Scientist: The target is a ricin B lectin domain-containing protein from Agaricomycetes, possibly just one domain of it, and the binder is a nanobody.

Target sequence: MSSSLSSGQRYKFTNVKGGTILDLSGGDNRSLIGYEDHGGDNQRWILENGNDNQWFIKNAQSGQYINVDGQPQNGAALIVGGDQFVWNIWPDERDQSHFRIFDPNTDLNFDLADHGNPTPGTKVQLWDKTPGKGQTWIIEEA

Starting design: QVQLVESGGGLVQAEGSLRLSCLVSGDDFSRYDLGWYRQAPGKQREFVARINSLGYISYADSVRGRFTISKDNSKKTLYLQMGSLQPEDTAVYYCRLIDYGSYWGQGTQVTVSS

Backbone model:
Amino acid sequence: MSSSLSSGQRYKFTNVKGGTILDLSGGDNRSLIGYEDHGGDNQRWILENGNDNQWFIKNAQSGQYINVDGQPQNGAALIVGGDQFVWNIWPDERDQSHFRIFDPNTDLNFDLADHGNPTPGTKVQLWDKTPGKGQTWIIEEA
Amino acid sequence: QVQLVESGGGLVQAEGSLRLSCLVSGDDFSRYDLGWYRQAPGKQREFVARINSLGYISYADSVRGRFTISKDNSKKTLYLQMGSLQPEDTAVYYCRLIDYGSYWGQGTQVTVSS
């Protein structure tokens, strides 16, 4: 039950290493950061289109979709925008209770910067897959 | 240290089928996140299909329903069963291990004639 993702459902994403959650920054209403859970809709994400573990990820507050700032590459910032972007979401091979979120065309995945830095405001970016838990997420209905 | 060797490519008629194999040298095969990618002449390499150690599978929209990815842990082999092939499927197909670093095979050519 807890590992099953459903289209249309609302989720929070907790970084396994940093302990912060995926947050649409209130400072710019654009950038994704790790932040302490305060229950706001800017920290809640609606998953759409679950076919073949391919998802659009929509911010519950802004209605905008997670996308990449510029070209997908190491260190590219994750942002929200009006255009949809396809993400693969599936369990981490080393700990099946946690998820990774990939750009399928590049195999870059969501990364809490600075090796999963727990400091609120830490950038969430794309990076090459590493064994680090700063790239793994607990995804649960909220 | 990890080597990936693709085989099974060739020339095939449209609407035909082909099965690609990728033999993977490595002790941890059953734990690998593996995939197939392809590159047509003058195009960027694109995702085709992926399978992880738990059997979670993803397909590119352009191949869903026509291609099937699978693996055999005892043979350390990744497969791509390609059906209903079309000329736009013509490409070099690459096997990839998606773990620490990027490990790619040499590629195998698939040519689909009309």

Numbering is sequential along each chain, not an antibody scheme. How does the nanobody sit?

Colleague: All structures and binding effects here come from computation, not measurement. The binder's CDR2 lies across target W90 and P91 and hydrogen-bonds around target D52 to Q54. Binder R50 and R96 form salt bridges with target D107, and binder D33 with target K129. In CDR3, Y100 rests on target R94, T130 and P131.

Scientist: Take I98T, in CDR3. The isoleucine packs against target D107.

Colleague: That candidate is far superior by the score and becomes the working design. The threonine hydrogen-bonds to D107, while binder F47 gains contact with target N105. A hydroxyl probably suits the carboxylate better than a hydrocarbon does.

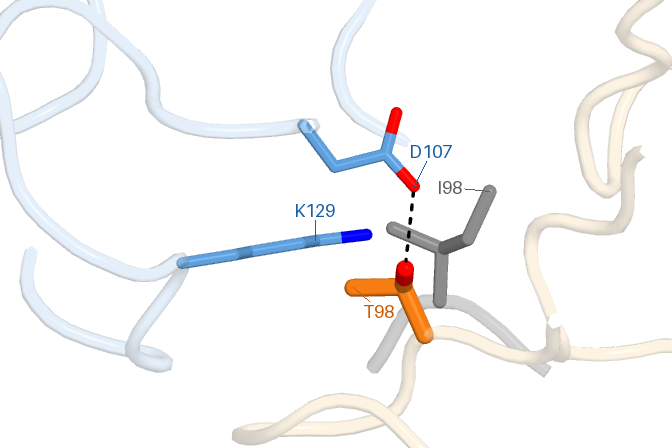
I98T beside target D107 and K129, with the old side chain gray, the new one orange and target residues blue. Throughout, dashed lines are the polar contacts of just the one model drawn; only those that persist from model to model count as bonds in the text.

Scientist: What about S58G in CDR2? The serine hydrogen-bonds to target Q54, N88 and the backbone of D52.

Colleague: The modelled interaction gets much weaker. Glycine only grazes target N88 and W90, the binder shifts, and its framework contacts rearrange. The serine's hydroxyl seems to hold this edge in register.

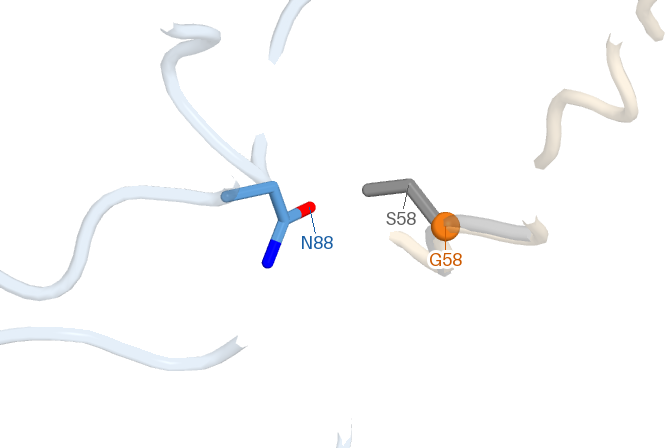
S58G near target N88, with the old binder laid onto the new pose.

Scientist: And S58N, swapping that same hydrogen-bonding serine for another polar residue?

Colleague: It underperforms badly in silico, and no reliable binding arrangement emerges. Polarity alone is apparently insufficient; the site may need serine's size and geometry.

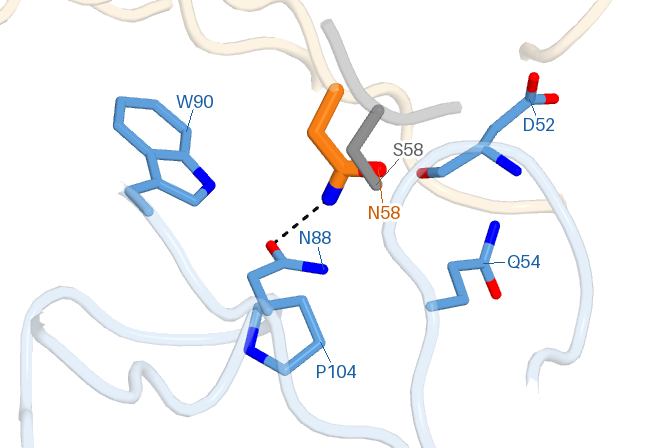
S58N among target D52, Q54, N88, W90 and P104.

Scientist: Binder Y100 now lies against target K129, T130 and P131. What does Y100A do?

Colleague: It is expected to hurt. Alanine keeps only a faint contact with K129, so the likely cost is the surface the ring covers.

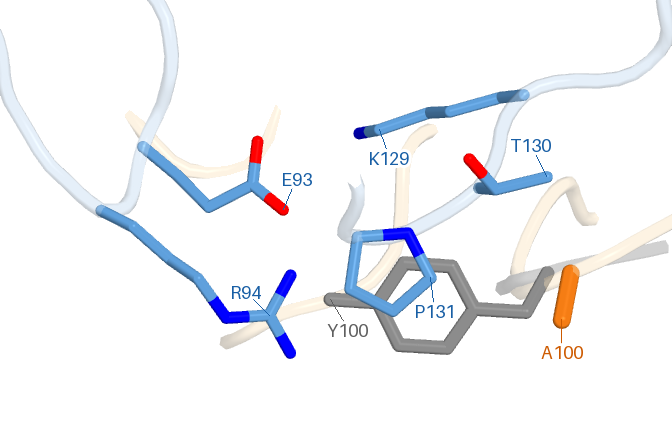
Y100A with target E93, R94, K129, T130 and P131.

Scientist: D28T changes a CDR1 residue that has no lasting contact with the target.

Colleague: The calculation favors it, so the working design becomes I98T/D28T. The threonine makes no lasting contact either. Elsewhere, binder Y100 gains a hydrogen bond to target E93, and binder S58 loses one to target N88. Removing a negative charge may help near an acidic surface, but the contacts don't settle it.

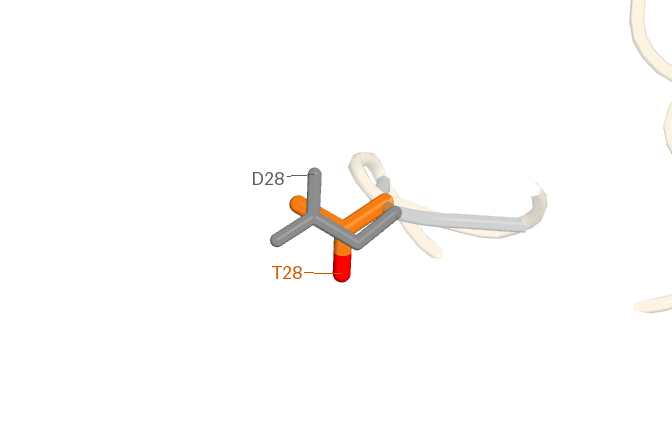
D28T, with no target residue close enough to be drawn.

Scientist: Suppose we revert with T98I. The threonine hydrogen-bonds to target D107 and touches K129.

Colleague: That is far inferior by the score. Isoleucine merely packs against D107, and new hydrogen bonds from binder Y37 and Y100 don't compensate. This supports the idea that D107 wants a polar partner here.

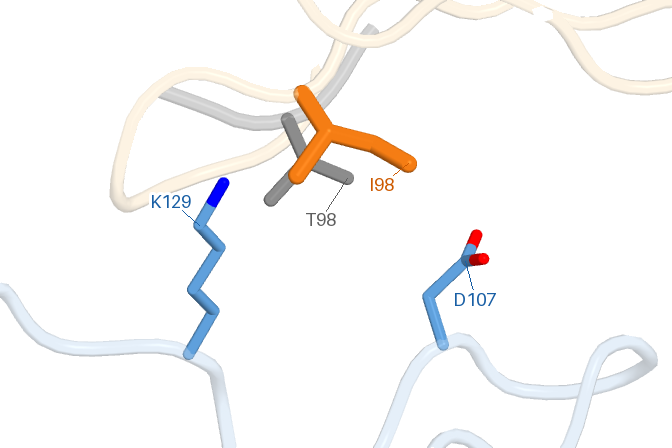
T98I beside target D107 and K129.

Scientist: How about S53L in CDR2, where the serine just brushes target E93?

Colleague: The calculation strongly disfavors it. Leucine presses against E93, and binder Y100 loses its hydrogen bond to that glutamate. The leucine probably crowds a charge without offering it a partner.

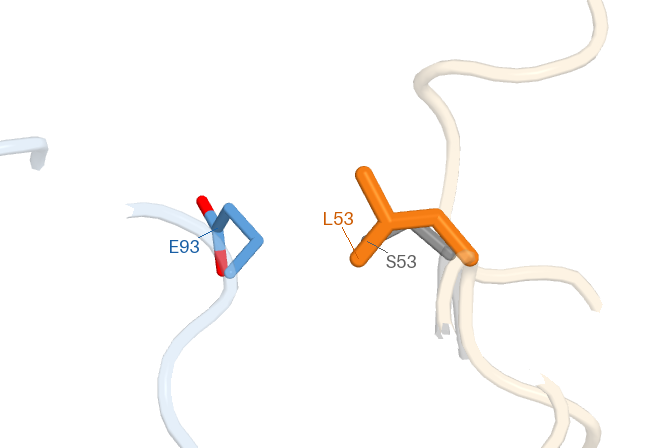
S53L next to target E93.

Scientist: In the working design, Y100 has that bond to target E93 and covers K129 to P131. What happens with Y100D?

Colleague: The modelled interaction weakens sharply. Aspartate hardly reaches K129 and forms no salt bridge. It seems to give up the ring's packing while bringing negative charge toward E93.

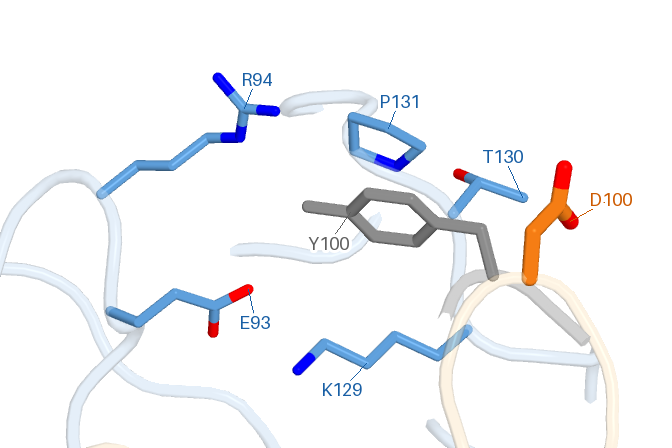
Y100D with target E93, R94, K129, T130 and P131.

Scientist: And the opposite charge in place of that ring, Y100K?

Colleague: It is expected to hurt a great deal. Lysine retains only the packing on target P131 and doesn't pair with E93. A broad side chain appears to matter more here than either charge.

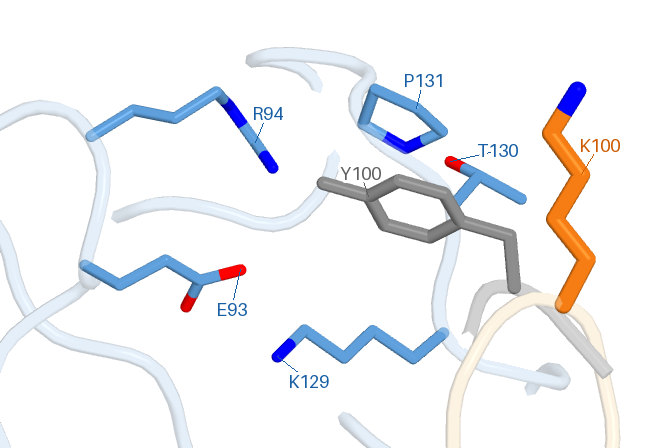
Y100K with target E93, R94, K129, T130 and P131.

Scientist: Binder N52, in CDR2, sits against target W90. How does N52L fare?

Colleague: It underperforms by a wide margin in silico, with no dependable placement of the binder. There are no new contacts to interpret, though the asparagine may help shape CDR2 in a way leucine cannot.

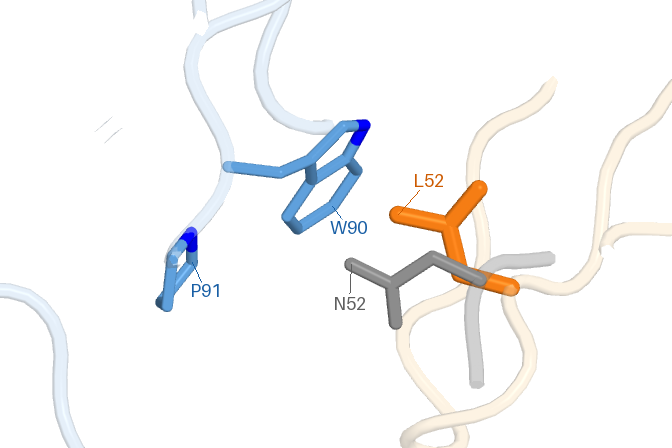
N52L near target W90 and P91.

Scientist: R96I changes the CDR3 arginine that salt-bridges target D107 and hydrogen-bonds to the backbone of T106.

Colleague: That candidate is heavily disfavored by the calculation, and its position on the target is uncertain. Isoleucine can supply neither interaction, which suggests the arginine is an anchor.

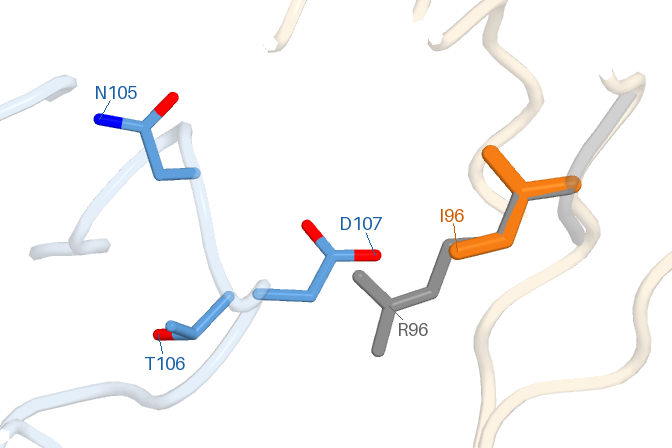
R96I laid onto the earlier design's pose, near target N105, T106 and D107.

Scientist: What of I57K in CDR2? The isoleucine bonds to target N53 through its backbone.

Colleague: It is inferior by the score. The backbone bond survives and lysine adds no contact, while binder Y100 loses its bond to target E93. The local contacts don't explain the decline.

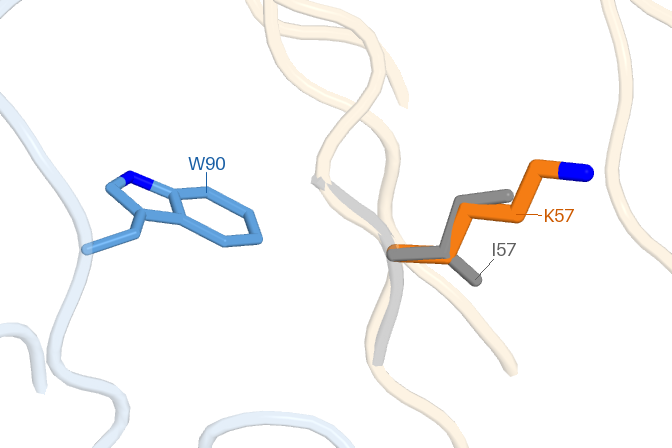
I57K with target W90.

Scientist: Binder D33, in CDR1, pairs with target K129 but sits near the like-charged E93. What about D33F?

Colleague: The modelled interaction gets weaker. The ring packs against target W90, E93, F102 and K129, but the salt bridge goes, as does binder Y100's bond to E93. The charge pair seems worth more than the added packing.

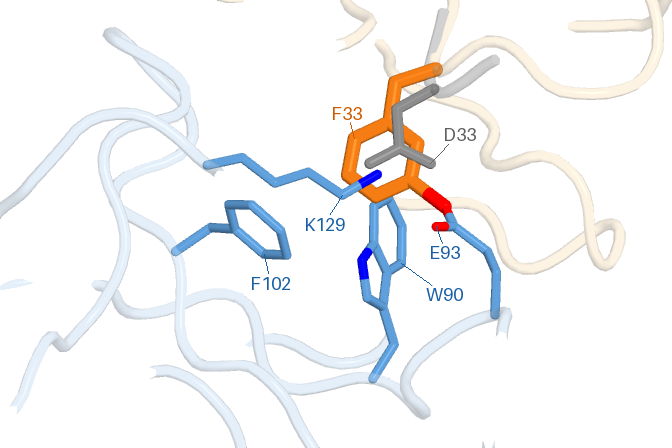
D33F among target W90, E93, F102 and K129.

Scientist: Consider S53R, again replacing the serine that skims target E93.

Colleague: It outperforms the working design in silico and is carried forward, giving I98T/D28T/S53R. Arginine packs against E93 and forms a salt bridge, probably supplying the partner that leucine cannot. That apparently outweighs its nearness to positive target K129. Binder S58 trades its hydrogen bond to target Q54 for one to N88, and binder Y100's bond to E93 disappears, so that bond looks dispensable.

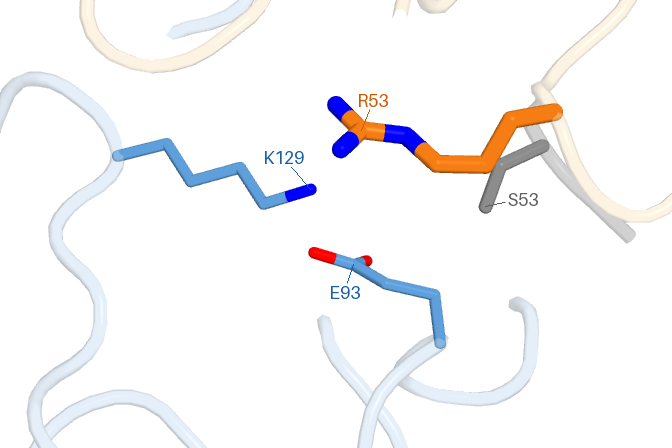
S53R beside target E93 and K129.

Scientist: With that arginine in place, binder D33 still pairs with target K129. What does D33Y do?

Colleague: It is expected to hurt substantially. Tyrosine touches the same target residues as phenylalanine and adds a hydrogen bond to E93. Neither ring seems able to make up for the salt bridge.

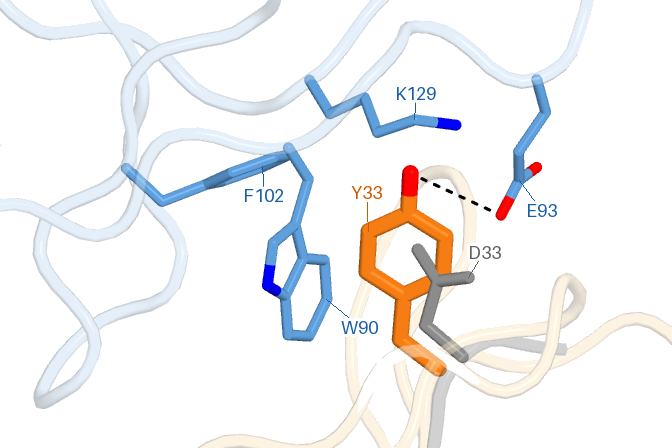
D33Y among target W90, E93, F102 and K129.

Scientist: And Y100Q, putting a neutral amide where the tyrosine covers target K129, T130 and P131?

Colleague: The candidate is markedly inferior by the score. Glutamine touches only P131. Like the other replacements here, it probably covers too little of that loop.

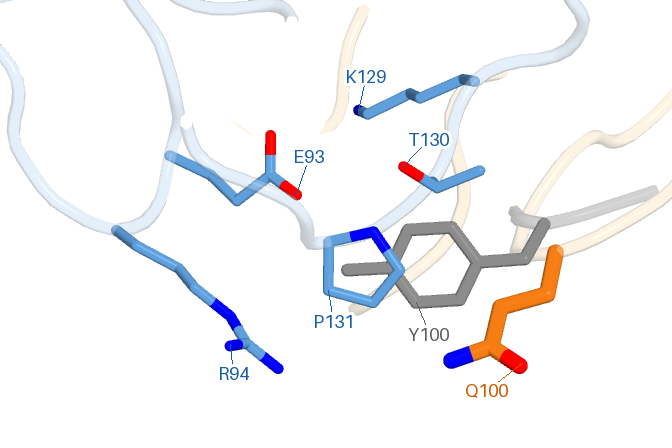
Y100Q with target E93, R94, K129, T130 and P131.

Scientist: Which design comes out best overall?

Colleague: The one carrying the mutations D28T/S53R/I98T. It is far superior to the start by the score, and its interface is predicted with confidence.

Final design: QVQLVESGGGLVQAEGSLRLSCLVSGDTFSRYDLGWYRQAPGKQREFVARINRLGYISYADSVRGRFTISKDNSKKTLYLQMGSLQPEDTAVYYCRLTDYGSYWGQGTQVTVSS

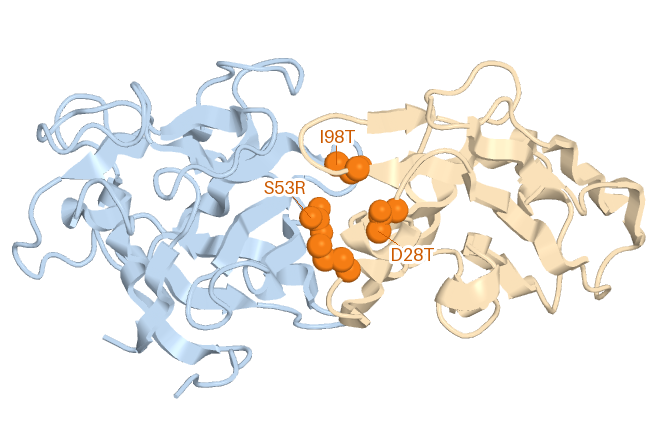
The final complex, with the target pale blue, the binder pale orange and the side chains that differ from the start as orange spheres.

Scientist: So what does this target want from a binder?

Colleague: The predictions favor polar and charged partners for its charges. Binder R50, R96 and T98 surround target D107, binder R53 pairs with target E93, and binder D33 with target K129. They also favor binder S58's small hydroxyl by target D52, Q54 and N88, binder N52 against target W90, and binder Y100's ring over the target loop from K129 to P131.

Binder L54 and Y56 cover target P91, and framework Y37 and F47 meet target P104 and N105, though no candidate tests them. Threonine at binder position 28 and isoleucine at 57 are preferred for unclear reasons. The calculations argue against hydrophobic replacements at binder positions 52, 53, 96 and 98, glycine or asparagine at 58, and giving up the ring at 100 or the salt bridge at 33.